Antibody recognition of an archaeal TfoX N-terminal domain-containing protein

The target, an archaeal TfoX N-terminal domain-containing protein, has the sequence: MEWKKALAELVELLAQRMKKVDCQFREMFGYPAYFINGNMFTGVHAEDIFLRLSTSDIQKIMKTHSQVTPFEPMPGRAMSGYVVIPKTVHMNDKAFAEWLGRSIEYVSSLPPKQKKR

The starting antibody Fv has the heavy-chain and light-chain sequences: VH: DVQLQESGPSLVKPSQTLSLTCSVTGDSIKSKVWSWIRKFPGNRLEYMGFVYFDGSTYYNPSLKSRISITRDTSKNQYYLDLNSVTTEDTATYYCANGSGEYWGQGTLVTVSA VL: DIVLTQSPATLSVTPGNSVSLSCRASQSVDNYLHWYQQKSHESPRLLIKYISERESGIPSRFSGSGSGTDFTLSINSVETEDFGMYFCQQDVQTPDTFGGGTKLEIK

Structure prediction before any mutation:
């Protein structure tokens, strides 16, 4: 069984960081996810924090942090534009805030995805 | 390009509050991490604290009861308040982004009666 | 607090020669080790981030290496504009800390 509950401390970590960010929360297939203008940018999948970044920032984070990997919510199927943020990054509050900020800036620049409400 | 500029008094009396402003152009402060650093006479550098993208702060424990870092995202500025200064707070004060890519020019603040 | 010990405190070099500056951490800093240059009356300038990544616009004669607790900034063929202070800095854990610096001066 590949399905695991989202790790509670990661859920809490992201929730605190998103508290003052103008974004929307949803559960996606039982996992917490955060959206700006209908575009997902971060969340917790099982024991992993995932993050959406521009192509150039994906190259930079993978070069800088060797434990960063493509986000594969289904094994063998990487989700384009998403990476997994390792413990060595999300446990470092300053480093994680910088990458989160880059993600927010990138996703805020994307065309809105409308889900009618 | 991103530019940072410190402003504020160059002379502060002991027991007063040192207040500085960092003005940022070329980037928005609301989605990034921004810091205050100081350099003492004798070339010792000290990180004072950060303000994060969500407005939360981290302060160096050595300063925790005296320091406040705030921001005004509408002016694209962030601020340092250091209370109850002594002559030991005489230093050059810098603002910088969290990763240290961009620094202000620095402002010397002298604490003297 | 993580202490960064830089050696030597002063390094005198003839332009054209190569030098290595040492930074030793009191505990592992993972790859969160960065190098700054500061010339007289200037702000610190980021040279190397994450041990070995040269910041944009930094000449290729600057390089960084090391791991764990022992780190080196190398300057191949020192030029006259390279004289000044060099600081290592860690941000693996709070408070962020700097080394005491190495002064690079003309011999």
């Amino acid at each position: 069984m590949e399905w695991k509950k989202a790790l509670a401390e990661l859920v809490e970590l992201l929730a605190q960081r998103m508290k003052k960010v103008d974004c929307q929360f949803r559960e996606m297939f039982g996992y917490p996810a955060y959206f700006i203008n209908g575009n997902m940018f971060t969340g917790v999948h099982a024991e992993d924090i995932f993050l959406r970044l521009s192509t150039s920032d994906i190259q930079k984070i993978m070069k800088t942090h060797s434990q960063v990997t493509p986000f594969e919510p289904m094994p063998g199927r990487a989700m384009s534009g998403y990476v997994v943020i390792p413990k060595t990054v999300h446990m470092n509050d300053k480093a994680f805030a910088e990458w989160l900020g880059r993600s927010i800036e990138y996703v805020s620049s994307l065309p809105p995805k409308q889900k009618k409400r | 390009d991103v530019q940072l500029q410190e402003s504020g008094p160059s002379l502060v009396k002991p027991s007063q509050t040192l207040s500085l402003t960092c003005s940022v152009t070329g980037d928005s402060i609301k989605s990034k991490v921004w810091s205050w650093i100081r350099k003492f006479p004798g070339n010792r550098l000290e990180y004072m604290g950060f303000v994060y993208f969500d407005g939360s702060t981290y302060y160096n424990p050595s300063l925790k009861s005296r320091i406040s870092i705030t921001r005004d995202t509408s002016k694209n500025q962030y601020y340092l308040d250091l209370n109850s200064v002594t002559t030991e707070d005489t230093a050059t004060y810098y603002c910088a982004n969290g990763s240290g890519e961009y620094w202000g020019q620095g402002t010397l603040v002298t604490v003297s009666a | 607090d993580i202490v960064l010990t830089q050696s030597p405190a002063t390094l005198s070099v003839t332009p054209g020669n190569s030098v290595s500056l040492s930074c030793r951490a009191s505990q592992s800093v993972d790859n969160y080790l960065h190098w700054y240059q500061q010339k007289s009356h200037e702000s610190p300038r980021l040279l190397i981030k994450y041990i070995s990544e040269r910041e944009s616009g930094i000449p290729s004669r600057f390089s960084g290496s090391g791991s764990g607790t022992d780190f080196t900034l190398s300057i191949n063929s020192v030029e006259t504009e390279d004289f000044g202070m060099y600081f290592c800095q860690q941000d693996v854990q709070t408070p962020d800390t700097f080394g005491g610096g190495t002064k690079l001066e003309i011999k």

Numbering is sequential along each chain and follows no antibody scheme. Every structure and effect on binding is a computed estimate, and nothing has been measured.

The site is mostly helical. The heavy chain faces target R17, V21 and the helix from D93 to E105, while the light chain faces K63 to H65 and the region from T88 to A95. Each trial edits the baseline, meaning the best design so far, and is compared with it.

1. When heavy-chain V to H at position 33 and F to M at position 53 are modeled together, the complex is strongly destabilized. In the baseline, V33 rests on target A97 and E98, and F53 lies against R17, V21, A97, L100 and I104. The variant has no reliable pose. A polar ring may fit poorly at 33, or flexible methionine may be a poor substitute for phenylalanine, but the trial cannot separate the two.

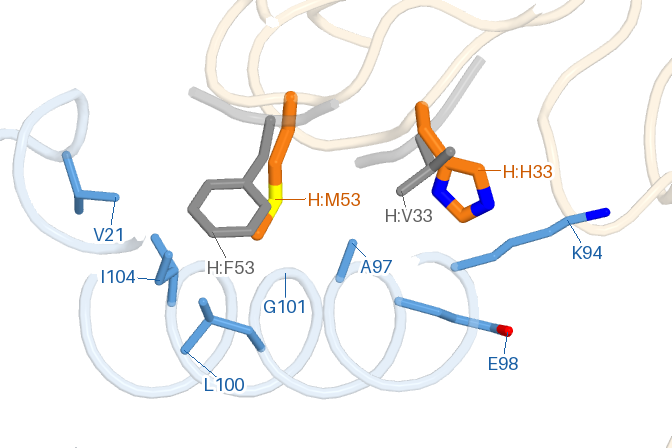
Heavy-chain V33H and F53M near target V21, A97, E98, L100 and I104, with old side chains gray, new ones orange and target residues blue. Only one of the repeated predictions is pictured each time, with dashes for its possible hydrogen bonds; the text counts only contacts that most of the models share.

2. For light-chain Y to S at position 50, the predicted affinity class is severely compromised. The CDR-L2 tyrosine covers target T64 and H65, and with serine the antibody can no longer be placed confidently. As this is a lone edit, it suggests that the site needs the broad surface of the ring, which a small hydroxyl side chain cannot supply.

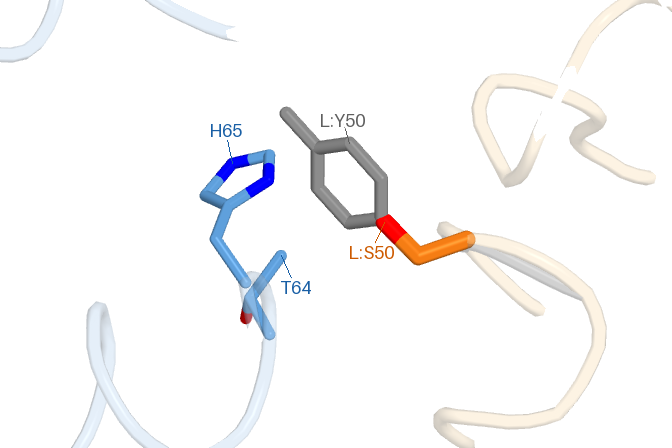
Light-chain Y50S, laid onto the baseline pose, beside target T64 and H65.

3. Under heavy-chain V to I at position 33, predicted affinity hardly moves. Isoleucine keeps the contacts with target A97 and E98 and extends to K94, while light-chain D91 stops packing against that lysine. The gain and loss may offset each other, and the baseline keeps valine.

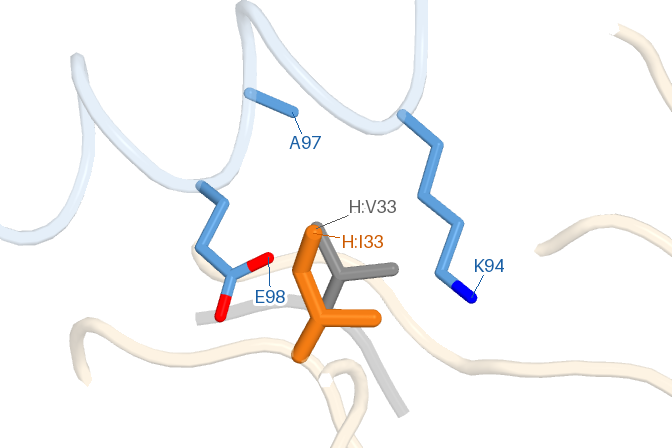
Heavy-chain V33I with target K94, A97 and E98.

4. For the variant with light-chain E to V at position 53, predicted binding improves. Glutamate lies against target K63 and T64 and hydrogen-bonds to T64. Valine touches both residues without that bond. The acid forms no salt bridge with K63, so a compact nonpolar group may provide the same packing at a lower cost in shed water. This variant becomes the baseline.

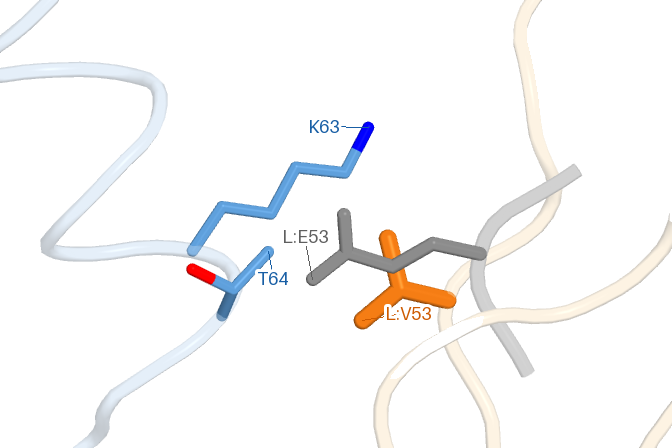
Light-chain E53V with target K63 and T64.

5. Against the baseline, the variant with heavy-chain V to I at position 33 and light-chain E to N at position 55 loses on predicted affinity. Isoleucine again adds target K94 to its contacts with A97 and E98. Neither residue at light-chain 55 touches the target consistently, so the contacts do not explain the loss.

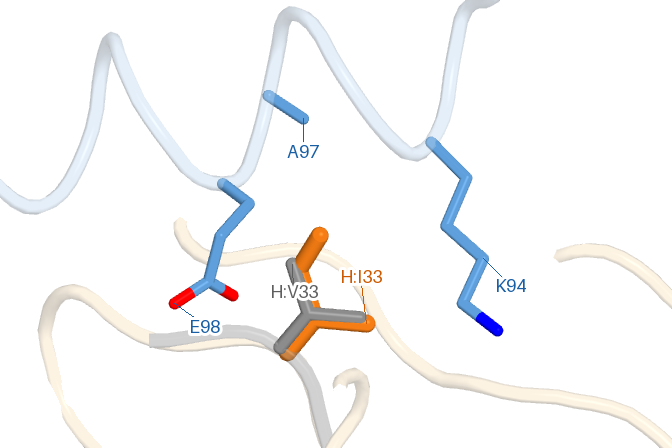
Heavy-chain V33I, one edit of this pair, with target K94, A97 and E98.

6. Heavy-chain V to I at position 33, made alone on the current baseline, is predicted to be affinity-preserving. The extra carbon reaches target K94 as before, with no clear benefit, and the edit is not retained. This points to the light-chain 55 edit as the likely source of the loss in trial 5, perhaps through an indirect effect on loop shape or charge.

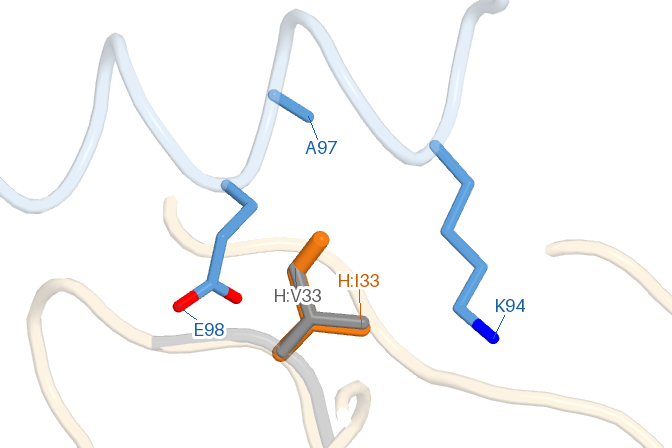
Heavy-chain V33I against target K94, A97 and E98.

7. When light-chain L to F at position 33 is modeled, the complex is essentially unaffected. Neither side chain at this CDR-L1 position makes a lasting target contact. Elsewhere, heavy-chain E101 regains the salt bridge to target R102 seen in the starting design, but the variant is no better overall and the baseline stands.

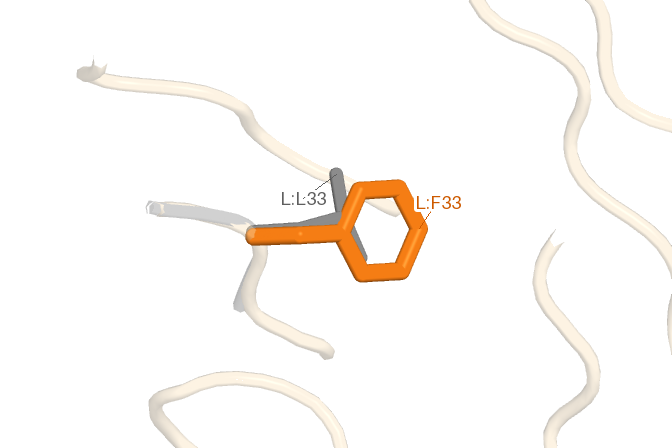
Light-chain L33F, with no target residue close enough to be drawn.

8. For heavy-chain F to L at position 53 with light-chain Y to K at position 50, the predicted affinity class is badly compromised. The baseline rings cover separate patches: F53 meets target V21, A97, L100 and I104, and Y50 meets T64 and H65. Without them, no dependable pose emerges. The result agrees with the sensitivity of Y50 in trial 2, although either edit could contribute.

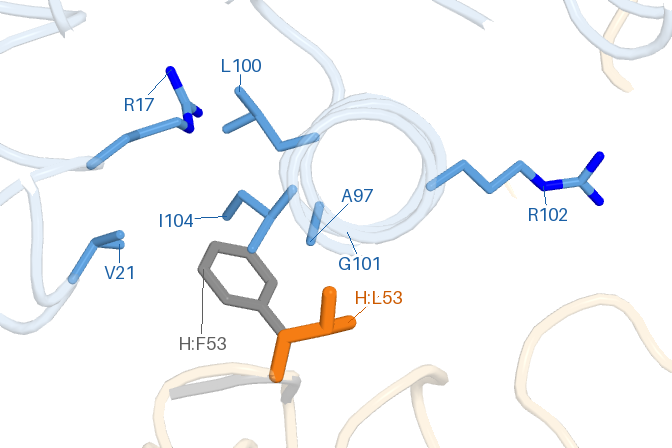
Heavy-chain F53L, laid onto the baseline pose, near target V21, A97, L100 and I104.

9. Under heavy-chain V to H at position 33 and G to Y at position 98, predicted affinity moves sharply downward. V33 normally sits on target A97 and E98, and the backbone of G98 in CDR-H3 hydrogen-bonds to K94. The variant's placement is uncertain. Two added rings plausibly crowd a region where the antibody lies close to the helix.

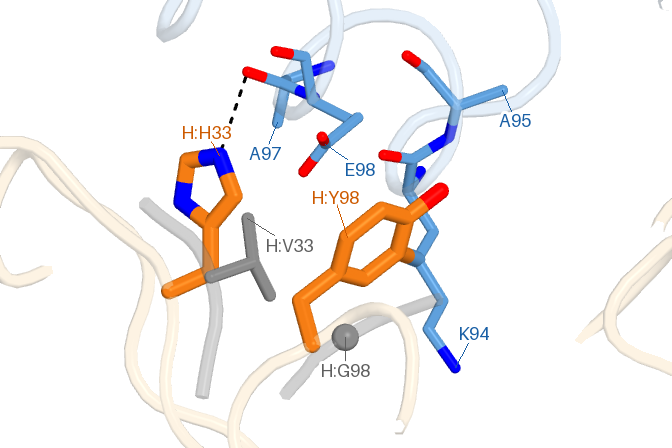
Heavy-chain V33H and G98Y near target K94, A95, A97 and E98.

10. For the variant with heavy-chain V to I at position 33 and S to D at position 56, binding is predicted to improve. S56 has no persistent target contact in the baseline, whereas aspartate forms a salt bridge with target K20. Isoleucine makes its familiar contacts with K94, A97 and E98. Since it is neutral alone on this same baseline, the new charge pair probably accounts for the gain. Both edits are carried forward.

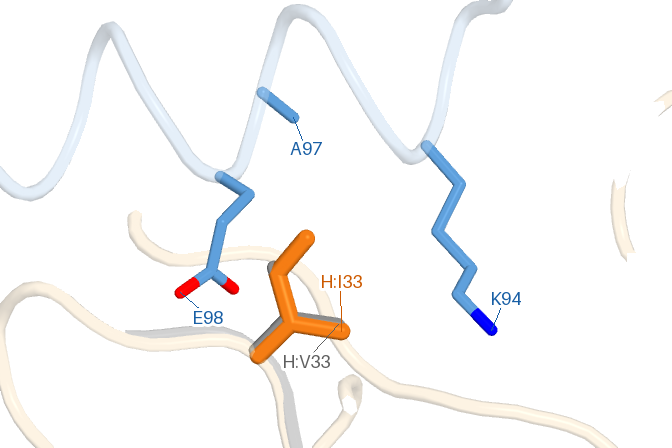
Heavy-chain V33I, one edit of this pair, with target K94, A97 and E98.

11. Against the baseline, the variant with heavy-chain D to F at position 27 and K to H at position 32 loses on predicted affinity. Phenylalanine replaces a like-charge approach to target E105 with packing. Histidine gives up the lysine's salt bridge to E105, instead hydrogen-bonding to E98 and touching R102. Elsewhere, heavy-chain F53 gains contact with R17, and D54 and E101 form salt bridges to R17 and R102. The lost pairing with E105 may outweigh all of these, though neither edit is tested alone.

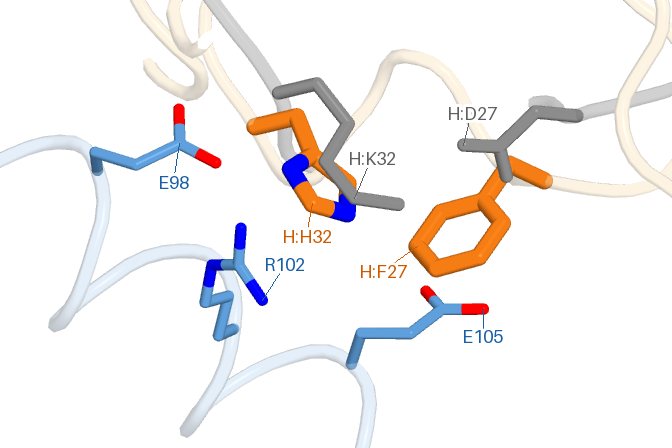
Heavy-chain D27F and K32H with target E98, R102 and E105.

12. The combination of heavy-chain S to F at position 31 and light-chain D to L at position 30 is predicted to be affinity-enhancing. Serine touches target G101, while phenylalanine reaches along the helix to I104 and E105. Light-chain 30 only grazes T88 in either form, and light-chain V53 loses contact with T64. Added nonpolar cover over I104 is a plausible cause, but removing the aspartate may also help. Both edits enter the baseline.

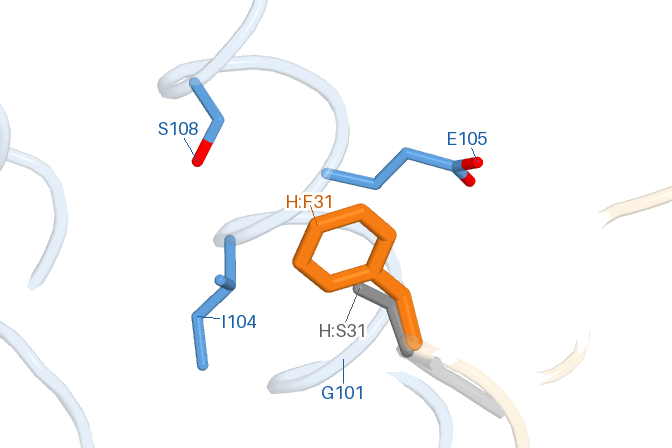
Heavy-chain S31F with target G101, I104, E105 and S108.

13. When heavy-chain F to N at position 31 and F to L at position 53 are modeled together, the complex is greatly destabilized. Asparagine keeps target I104 but loses E105. Leucine keeps A97 and L100 but no longer reaches G101 or I104. Neighboring heavy-chain Y52 loses its hydrogen bond to D93 and its contact with A97, although light-chain V53 recovers T64. The smaller side chains seem to leave the hydrophobic patch partly uncovered and loosen CDR-H2.

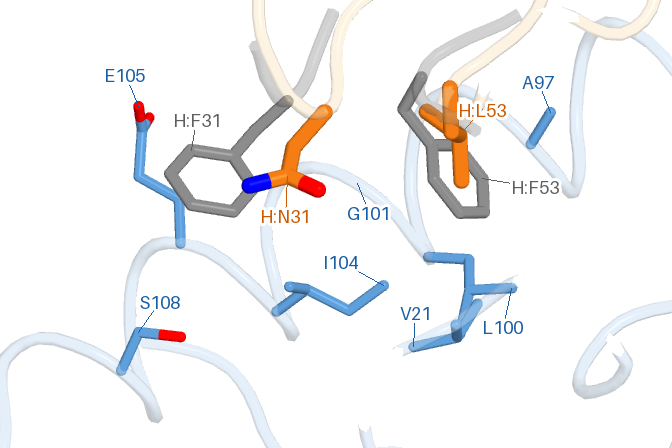
Heavy-chain F31N and F53L near target A97, L100, G101, I104 and E105.

14. For light-chain Y to N at position 32 with Y to L at position 50, the predicted affinity class is severely compromised. Y32 lies against target H65, N92 and A95 and hydrogen-bonds to the T88 backbone, whereas asparagine merely brushes N92. Leucine at 50 still meets T64 and H65. Light-chain N31 and V92 lose their hydrogen bonds to T64 and N92, and V53 loses K63, while heavy-chain F31 gains G101. The tyrosines appear to seat the surrounding light-chain loops as well as making contacts of their own.

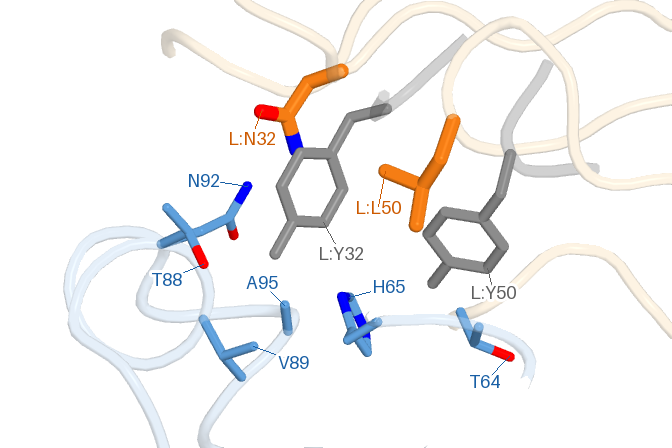
Light-chain Y32N and Y50L near target T64, H65, T88, N92 and A95.

15. Under heavy-chain F to R at position 31 and F to Y at position 53, predicted affinity moves downward. Arginine still lies against target I104 and E105 but forms no salt bridge. Tyrosine keeps the phenylalanine's contacts, adds V21 and hydrogen-bonds to the R17 backbone. The contacts alone do not account for the loss, though placing polar groups against a largely nonpolar patch may be costly.

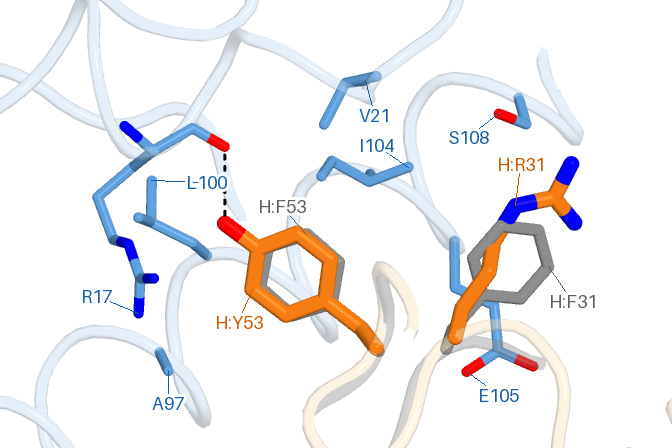
Heavy-chain F31R and F53Y near target R17, V21, L100, I104 and E105.

16. For the variant with light-chain Y to L at position 32 and D to Q at position 96, predicted binding deteriorates. Of the tyrosine's partners, leucine retains only target N92. Glutamine makes a glancing contact with K94 where aspartate forms a salt bridge. Light-chain N31 again loses its bond to the T64 backbone. Heavy-chain F31 gains G101 and E101 pairs with R102, but these apparently cannot make up for the light-chain losses.

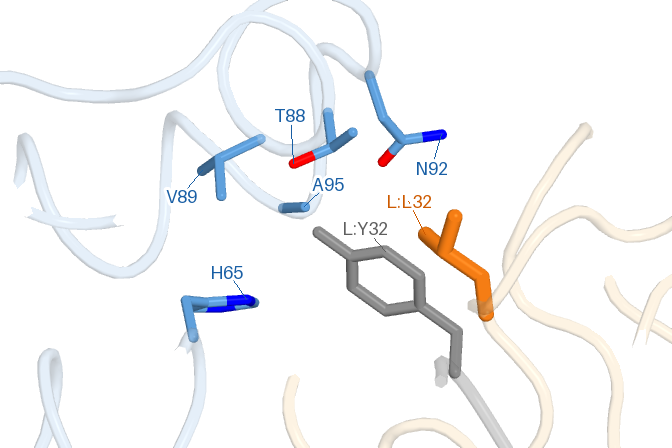
Light-chain Y32L near target H65, T88, N92 and A95.

17. Against the baseline, the variant with heavy-chain I to K at position 33 and light-chain N to L at position 31 loses heavily on predicted affinity. I33 sits on target K94, A97 and E98, and N31 hydrogen-bonds to the T64 backbone. No trustworthy pose is found for the variant. Lysine would put a positive charge beside K94, and leucine's side chain cannot hydrogen-bond, so either could be responsible.

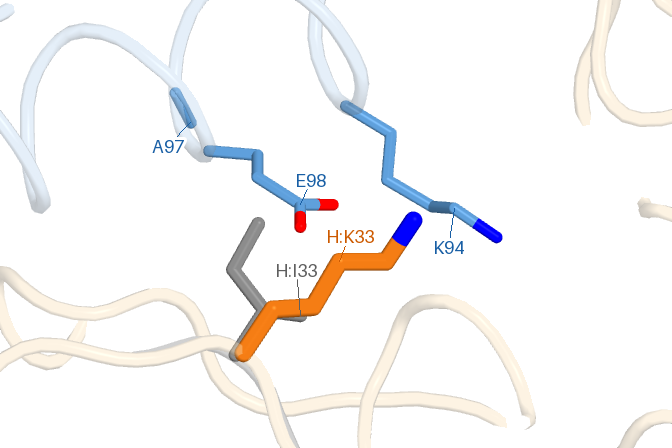
Heavy-chain I33K, laid onto the baseline pose, with target K94, A97 and E98.

18. The combination of light-chain Y to S at position 32 and Y to H at position 50 is predicted to be affinity-lowering. Serine hydrogen-bonds to target N92 but gives up the tyrosine's packing and its bond to T88. Histidine still covers T64 and H65. Light-chain N31 and V92 lose their hydrogen bonds, while heavy-chain Y47 gains one to K94. The loss is milder than in trial 14, perhaps because a ring remains at 50 or because serine finds a partner.

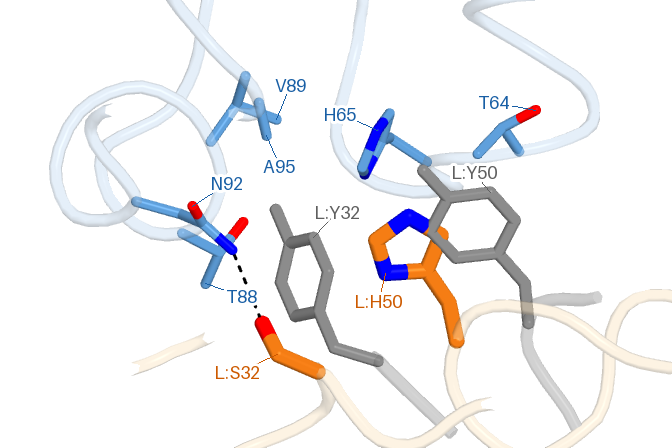
Light-chain Y32S and Y50H near target T64, H65, T88, N92 and A95.

The best design is the baseline set in trial 12. It carries heavy-chain S31F, V33I and S56D and light-chain D30L and E53V. Its interface is modeled with confidence, and it is predicted to bind far better than the starting antibody.

Its sequences are: VH: DVQLQESGPSLVKPSQTLSLTCSVTGDSIKFKIWSWIRKFPGNRLEYMGFVYFDGDTYYNPSLKSRISITRDTSKNQYYLDLNSVTTEDTATYYCANGSGEYWGQGTLVTVSA VL: DIVLTQSPATLSVTPGNSVSLSCRASQSVLNYLHWYQQKSHESPRLLIKYISVRESGIPSRFSGSGSGTDFTLSINSVETEDFGMYFCQQDVQTPDTFGGGTKLEIK

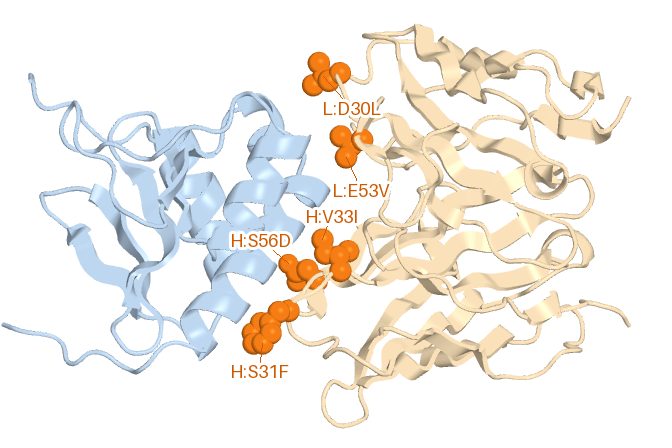
The final complex, with the target pale blue, the antibody pale orange and side chains that differ from the start as orange spheres.

The predictions favor aromatic cover on both sides of this site. Heavy-chain F31 and F53 span the target helix from A97 to E105, supported by Y52 at R17, D93 and A97. Light-chain Y32 and Y50 cover the surface around target T64, H65, N92 and A95. Y50 has the most direct evidence, since the other rings are replaced only in paired edits. Compact aliphatic residues suit the closer spaces: valine or isoleucine at heavy-chain 33, and valine at light-chain 53.

The favored charges have definite partners. Heavy-chain D54 and D56 meet target R17 and K20, heavy-chain K32 meets E105, and light-chain D91 and D96 meet K94. The best design also keeps light-chain N31 and heavy-chain G98 for their hydrogen bonds to T64 and K94. The models argue against shrinking the interface rings or making them more polar, placing histidine or lysine at heavy-chain 33, adding bulk at heavy-chain 98, and giving up the salt bridges to K94 and E105, even where new contacts appear in exchange.